Interviewer: The target is a HIT family protein from Devosia: MTEPGCRFCRANGLLSDSVILETRHFYLLPSLDPTLQRAGMIVPHRHSENPFEMTPEEWADFGPALAASREHFAALEPDGYTLGWNVGAVGGQNVFHTHLHIIPRFAGEPLEGKGIRYAFKQQRVGT

The starting minibinder is: GNGNGDDERELFEYLELVEQYRESMRILFIQMIMMMMMYASSDDPEEKRRLLRNYRSVLADFRRNRRFFEAAMEEIARLLR

Predicted complex (target, then binder):
């Protein structure tokens, strides 16, 4: 089912030429988040709101989709990646269609060595 | 202004960021226009509510890109003094 106004439901026609590649169950989309340089999102074609709702068929295709997406970013010669789902508004999710962020990382970048736990470490020590 | 190769490299980096934020804002603005058109053409109150939720999401992304664009432009101005 297509969610009205969902940017990530391709049937709504809001992505134009933004889709980079696709597999049977997923497509790769560039991130428009200004805090994420040269990042993308691996997005299932079917509308679901979180990865806990993904089907066995989607999970079977996820490995190939991730590999194809990594191959796309290989031209940037990244030194590593951060991968993550934000689930629910409390978890930082802004578009309620399942999507995995794929973030190439580079030696020398300002946040080299800082992973997904970094923001949480900055809030408190020992509490 | 001041500096040499380091200042010139930093300037190019901010110019690249400015172009990235500008392009992101362009895309997000088109999405907002399309969603407003979908909203205006809908007769279903539940569909309208979902469109507004999704519109607010796009607007938030647009505003974030605008803030980063403005900050980068300020750094460019500093480097050009």
């Amino acid at each position: 089912m297509t969610e009205p106004g969902c940017r990530f439901c391709r049937a709504n026609g809001l992505l134009s030429d933004s889709v980079i590649l696709e597999t049977r169950h997923f497509y790769l989309l560039p991130s428009l988040d200004p805090t994420l340089q040269r990042a993308g999102m691996i997005v299932p074609h079917r509308h679901s709101e979180n990865p806990f709702e993904m089907t066995p068929e989607e999970w079977a295709d996820f490995g190939p989709a991730l590999a194809a997406s990594r191959e796309h970013f290989a031209a940037l010669e990244p030194d590593g990646y951060t991968l993550g789902w934000n689930v629910g508004a409390v978890g930082g999710q802004n578009v309620f269609h399942t999507h995995l962020h794929i973030i190439p990382r580079f030696a020398g970048e300002p946040l080299e060595g800082k992973g997904i736990r970094y923001a949480f470490k900055q809030q408190r020590v020992g509490t | 202004g001041n500096g040499n190769g380091d200042d010139e490299r930093e300037l190019f980096e901010y110019l690249e960021l400015v172009e990235q934020y500008r392009e992101s804002m362009r895309i997000l603005f088109i999405q907002m226009i399309m969603m407003m058109m979908m909203y205006a053409s809908s007769d279903d109150p539940e569909e309208k509510r979902r469109l507004l939720r999704n519109y607010r999401s796009v607007l938030a992304d647009f505003r974030r890109n605008r803030r980063f664009f403005e900050a980068a432009m300020e750094e460019i101005a500093r480097l050009l003094r």

Designer: All structures and binding outcomes here are computed predictions, not measurements.

Interviewer: The first step changes the binder by S24Y/I27V/M38E. What happens?

Designer: S24 and I27 rest against target L32, and M38 against target L14. The variant scores far below the start, which remains our template. The model finds no reliable placement, perhaps because tyrosine crowds one leucine and charged glutamate suits the other poorly.

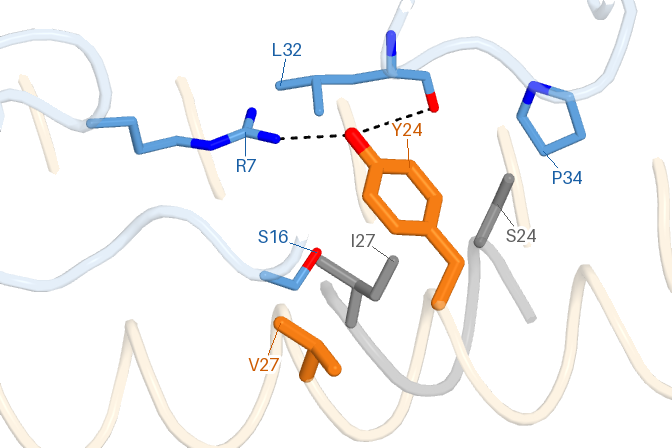
S24Y/I27V, with old side chains gray, new ones orange, and target R7, S16, L32 and P34 blue. Each close-up shows one of several predicted models, with close polar atoms joined by dashes; the text goes by what most predictions agree on, which may be fewer bonds.

Interviewer: What about Y21R/R50D/N65Q?

Designer: Y21 and N65 touch target P34, N65 hydrogen-bonds to target L32's backbone, and R50 forms a salt bridge with target E3. Predicted affinity falls sharply, and the binding mode is uncertain. Aspartate may repel the glutamate that arginine attracts.

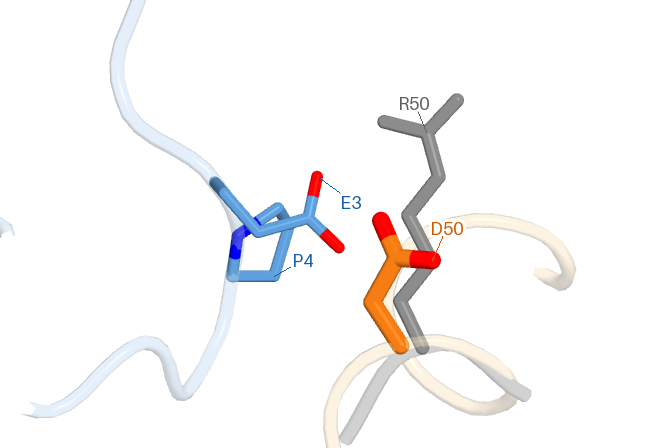
R50D, overlaid on the template's pose, beside target E3 and P4.

Interviewer: And M38V/R64F/F68I?

Designer: M38 meets target L14, while R64 and F68 cover target P34, with F68 also reaching T35. This greatly underperforms the template in silico, without a dependable pose. Valine and isoleucine may lack the reach for that packing.

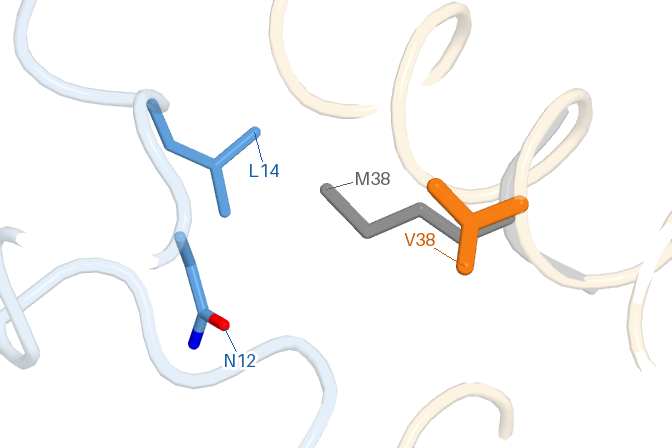
M38V overlaid near target N12 and L14.

Interviewer: How does Q31R/R53Y/F68G fare?

Designer: Q31 lies against target R7 and hydrogen-bonds to target L14's backbone. R53 pairs with target E3, and F68 covers target P34 and T35. It scores far below the template, with its placement unresolved. Arginine could repel target R7, while glycine removes packing and tends to loosen helices.

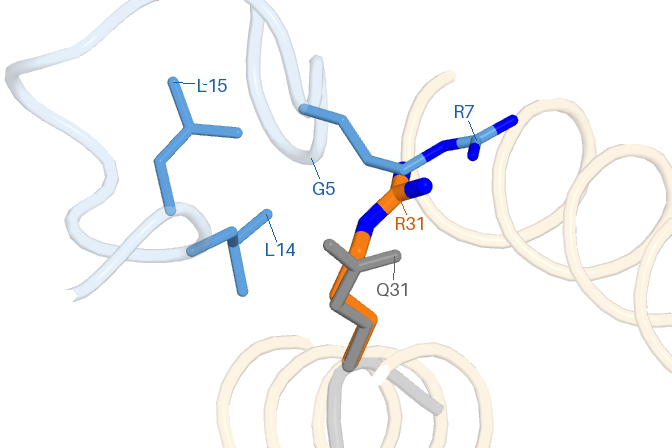
Q31R overlaid near target R7 and L14.

Interviewer: What does Q20D/N54R/R64A do?

Designer: Q20 grazes target Q37, and R64 touches target P34. N54 hydrogen-bonds to target P4's backbone and sits against G5. Predicted affinity drops steeply. No clear pose emerges, but arginine may be too long so near the target's backbone.

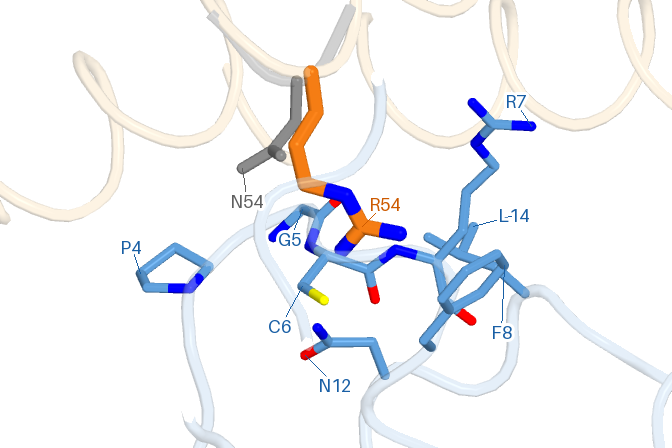
N54R overlaid near target P4, G5, C6 and R7.

Interviewer: And Y21K/R50M/L51K?

Designer: The original residues contact target P34, E3 and G5, respectively. By the model, this variant is much less likely to bind, and its contacts are uncertain. Losing a charge pair while putting lysines at two packing positions could explain that.

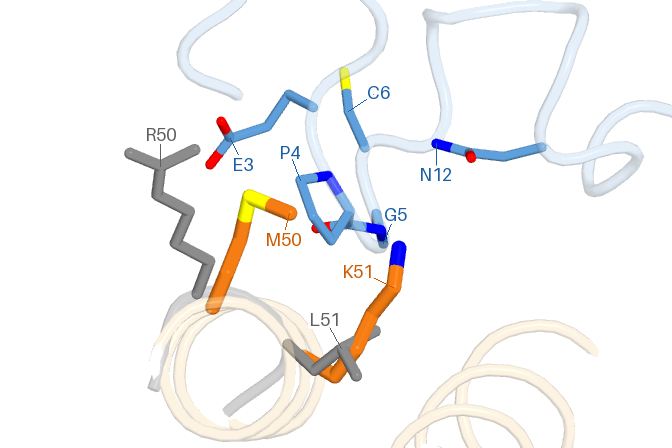
R50M/L51K overlaid near target E3, P4 and G5.

Interviewer: What comes of E47N/N54Y/R64L?

Designer: E47 touches target P4, N54 bonds to that proline's backbone, and R64 meets target P34. The design scores far below the template and has no settled placement. A bulky tyrosine probably cannot reproduce asparagine's close hydrogen bond.

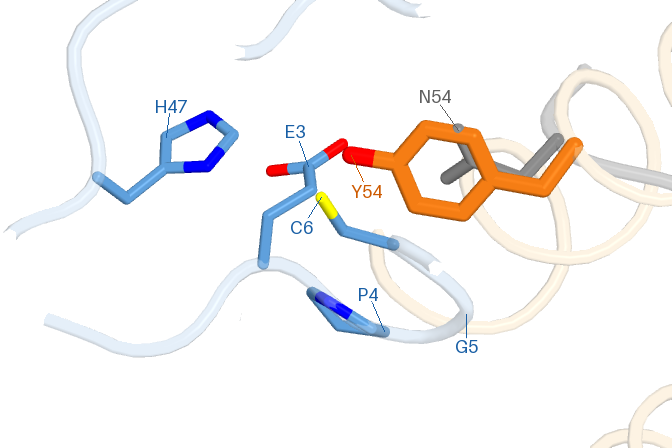
N54Y overlaid near target P4, G5 and C6.

Interviewer: How about R50Y/R53Q/F68H?

Designer: Both arginines form salt bridges with target E3, and F68 lies over target P34 and T35. This underperforms heavily in silico, leaving no trustworthy pose. Removing both positive partners of that glutamate is a plausible cost.

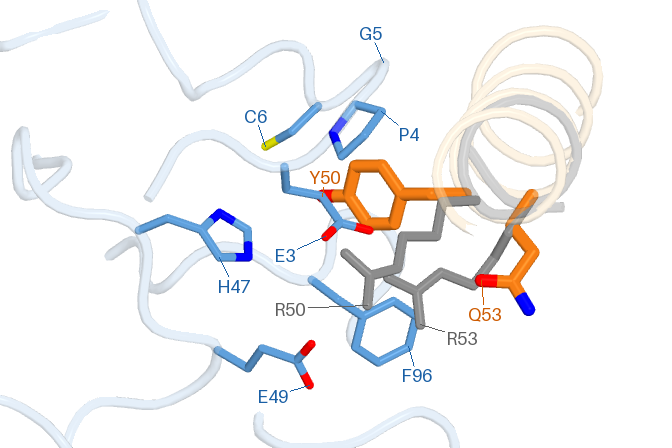
R50Y/R53Q overlaid near target E3, E49 and F96.

Interviewer: And Y21M/L28M/N54S?

Designer: Y21 meets target P34, L28 meets target L32, and N54 contacts target P4 and G5. Predicted affinity falls a long way, with the geometry unclear. Serine may be too short for the backbone bond, and flexible methionines may pack less firmly.

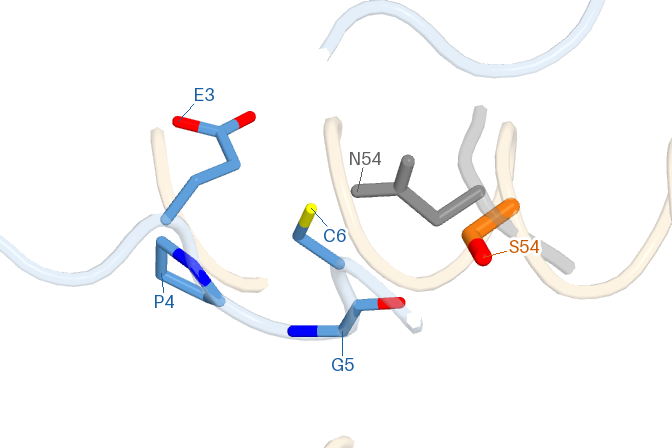
N54S overlaid near target P4 and G5.

Interviewer: What happens with E47S/S57G/D61Q?

Designer: E47 touches target P4. S57 hydrogen-bonds to target R7 and N94, while D61 makes a salt bridge to the former and a hydrogen bond to the latter. The variant scores below the template. S47 only brushes the proline, and G57 has no lasting contact. Q61 hydrogen-bonds to target R7 and L32's backbone and leans on that leucine, which apparently cannot replace the lost polar network.

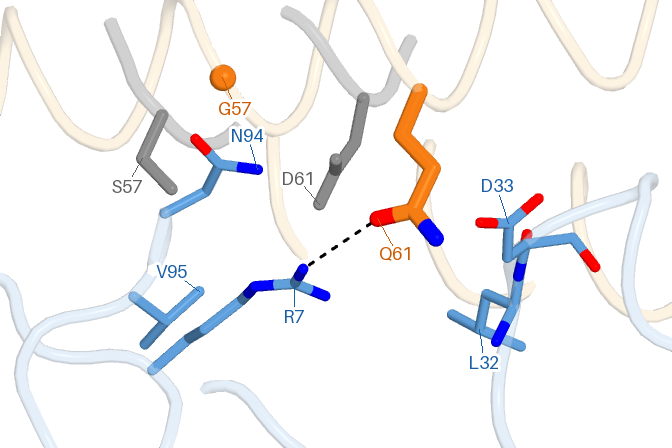
D61Q/S57G near target R7, L32 and N94.

Interviewer: And Q20T/S24I/I27F?

Designer: Q20 skims target Q37, while S24 and I27 pack against target L32. The model makes binding much less likely and offers no firm placement. Two larger side chains may overcrowd the leucine.

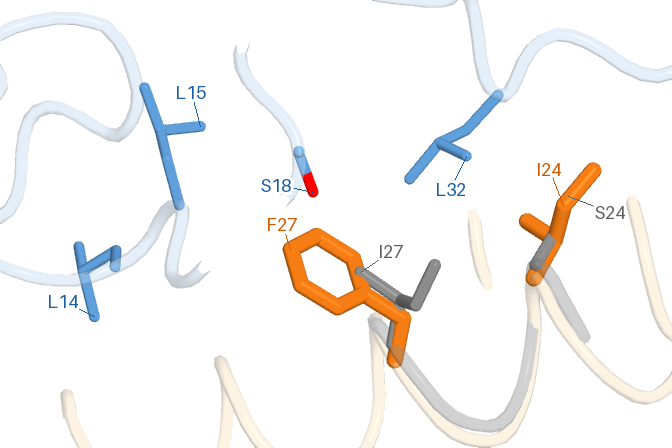
I27F/S24I overlaid near target L14, L15 and L32.

Interviewer: Where does N54M/R64K/F68V land?

Designer: N54 bonds to target P4's backbone, and R64 and F68 share target P34. It scores far below the template, without a convincing pose. Methionine cannot donate that hydrogen bond, and valine probably covers less of target P34.

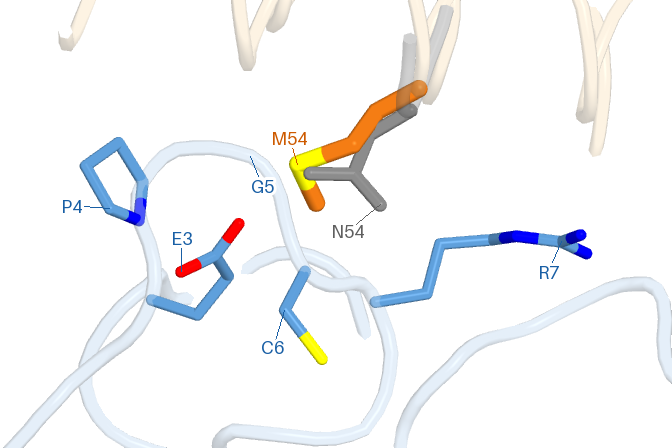
N54M overlaid near target P4, G5 and C6.

Interviewer: What about E19A/M35I/V58T?

Designer: E19 has no stable target contact, M35 touches target R7 and L14, and V58 rests against target R7. Predicted affinity rises sharply, and this becomes the template. A19 still makes no steady contact, I35 packs against target G5 and L14, and T58 keeps its packing while hydrogen-bonding to target R7. Binder R53 also gains a salt bridge with target E49. Threonine offers roughly valine's shape plus a hydroxyl, which plausibly suits the arginine, though no single change can be credited.

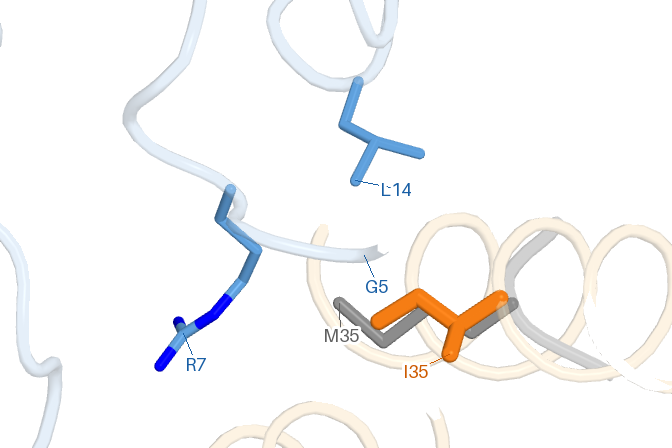
M35I near target G5, R7 and L14.

Interviewer: On that template, what does Y21F/S57L/D61E do?

Designer: Y21 touches target P34, while S57 and D61 both bond to target R7 and N94. This greatly underperforms in silico, with no reliable pose. Leucine lacks serine's hydroxyl, and the longer glutamate may misplace its charge.

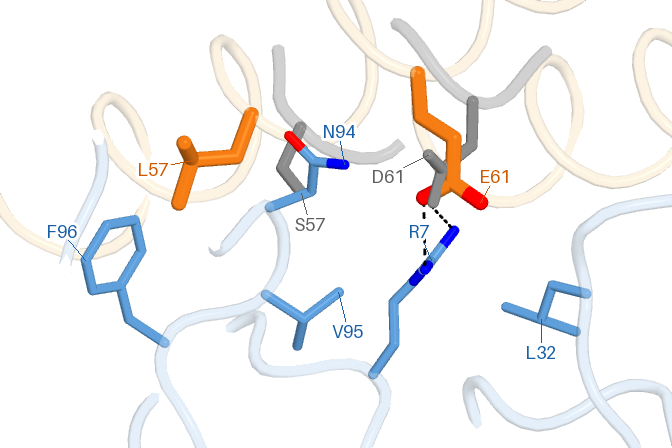
S57L/D61E near target R7 and N94.

Interviewer: And L17Y/R53K/S57R?

Designer: L17 brushes target Q37, R53 bridges target E3 and E49, and S57 bonds to target R7 and N94. Predicted affinity falls steeply, and placement is uncertain. Arginine at 57 could crowd the site and repel target R7.

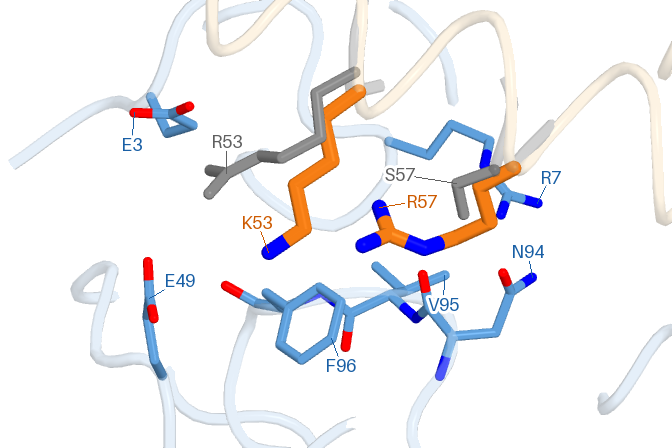
S57R/R53K overlaid near target E3, R7, E49 and N94.

Interviewer: How does I27W/N54L/R64L fare?

Designer: I27 meets target L32, N54 contacts target P4 and G5, and R64 touches target P34. It scores far below the template, with no clear binding mode. Leucine at 54 is near asparagine's size, suggesting polarity matters there, although tryptophan's bulk could also hurt.

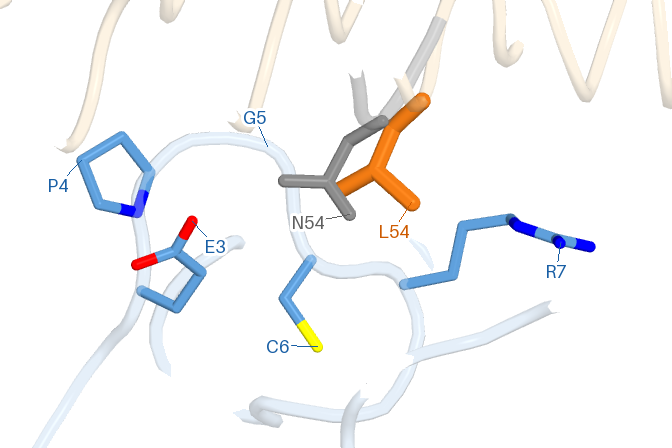
N54L overlaid near target P4, G5 and C6.

Interviewer: What about E47W/D61Q/N65W?

Designer: E47 touches target P4, D61 bonds to target R7 and N94, and N65 contacts target L32's backbone and P34. By the model, binding is far less likely, and the pose is unresolved. The lost salt bridge and two bulky rings may all contribute.

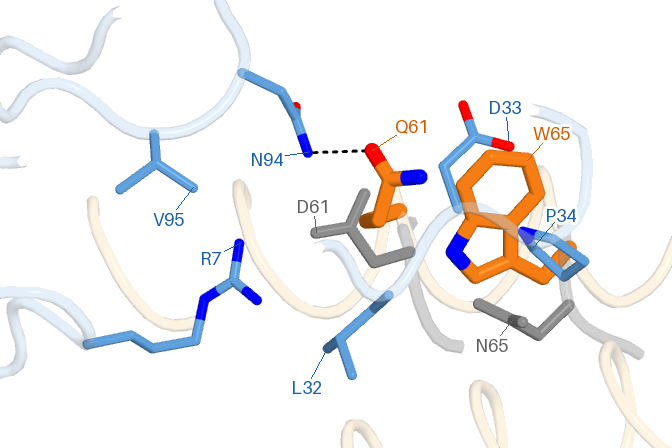
N65W/D61Q near target R7, L32, P34 and N94.

Interviewer: And E47N/R50H/A60K?

Designer: E47 and R50 touch target P4, R50 also pairs with target E3, and A60 grazes target N94. The variant outperforms the template in silico and replaces it. N47 and H50 keep the proline contact, H50 packs against and hydrogen-bonds to target E3, and K60 only skims target N94. Binder N54 gains contact with target C6. Compact histidine may fit this loop while remaining a polar partner, but the changes are not separated.

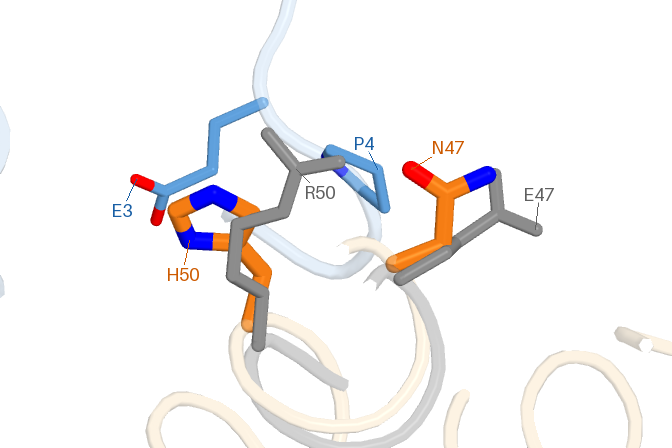
R50H/E47N near target E3 and P4.

Interviewer: Which design is best overall?

Designer: The one carrying E19A/M35I/V58T and E47N/R50H/A60K, which scores far above the start and has a confidently predicted interface: GNGNGDDERELFEYLELVAQYRESMRILFIQMIMIMMMYASSDDPENKRHLLRNYRSTLKDFRRNRRFFEAAMEEIARLLR

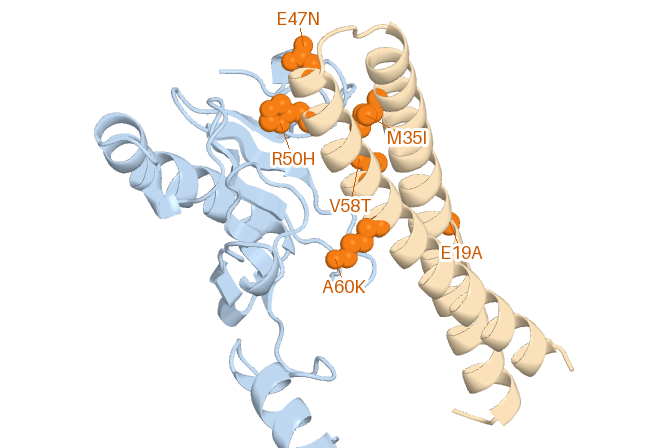
The final complex, with the target pale blue, the binder pale orange and side chains differing from the start as orange spheres.

Interviewer: What does this target want from a binder?

Designer: The predictions favor compact polar residues along the second helix: S57, T58 and D61 around target R7, with S57 and D61 also bonding to target N94. They favor N54 against the backbone of target P4, H50 hydrogen-bonding to target E3, and positive R53 between target E3 and E49.

Packing supplies the rest. Hydrophobic M34, I35 and M38 cover target L14, while small S24 joins I27 and L28 around target L32. Aromatic Y21 and F68 meet target P34, as do R64, which pairs with target D33, and N65, which bonds to target L32's backbone.

The predictions disfavor designs that add bulk at binder positions 24 and 27, remove both arginines facing target E3, or replace Y21, N54, S57, D61, R64 or F68. Because the changes come in groups, these are inferences: E47N appears in both a losing design and the best one.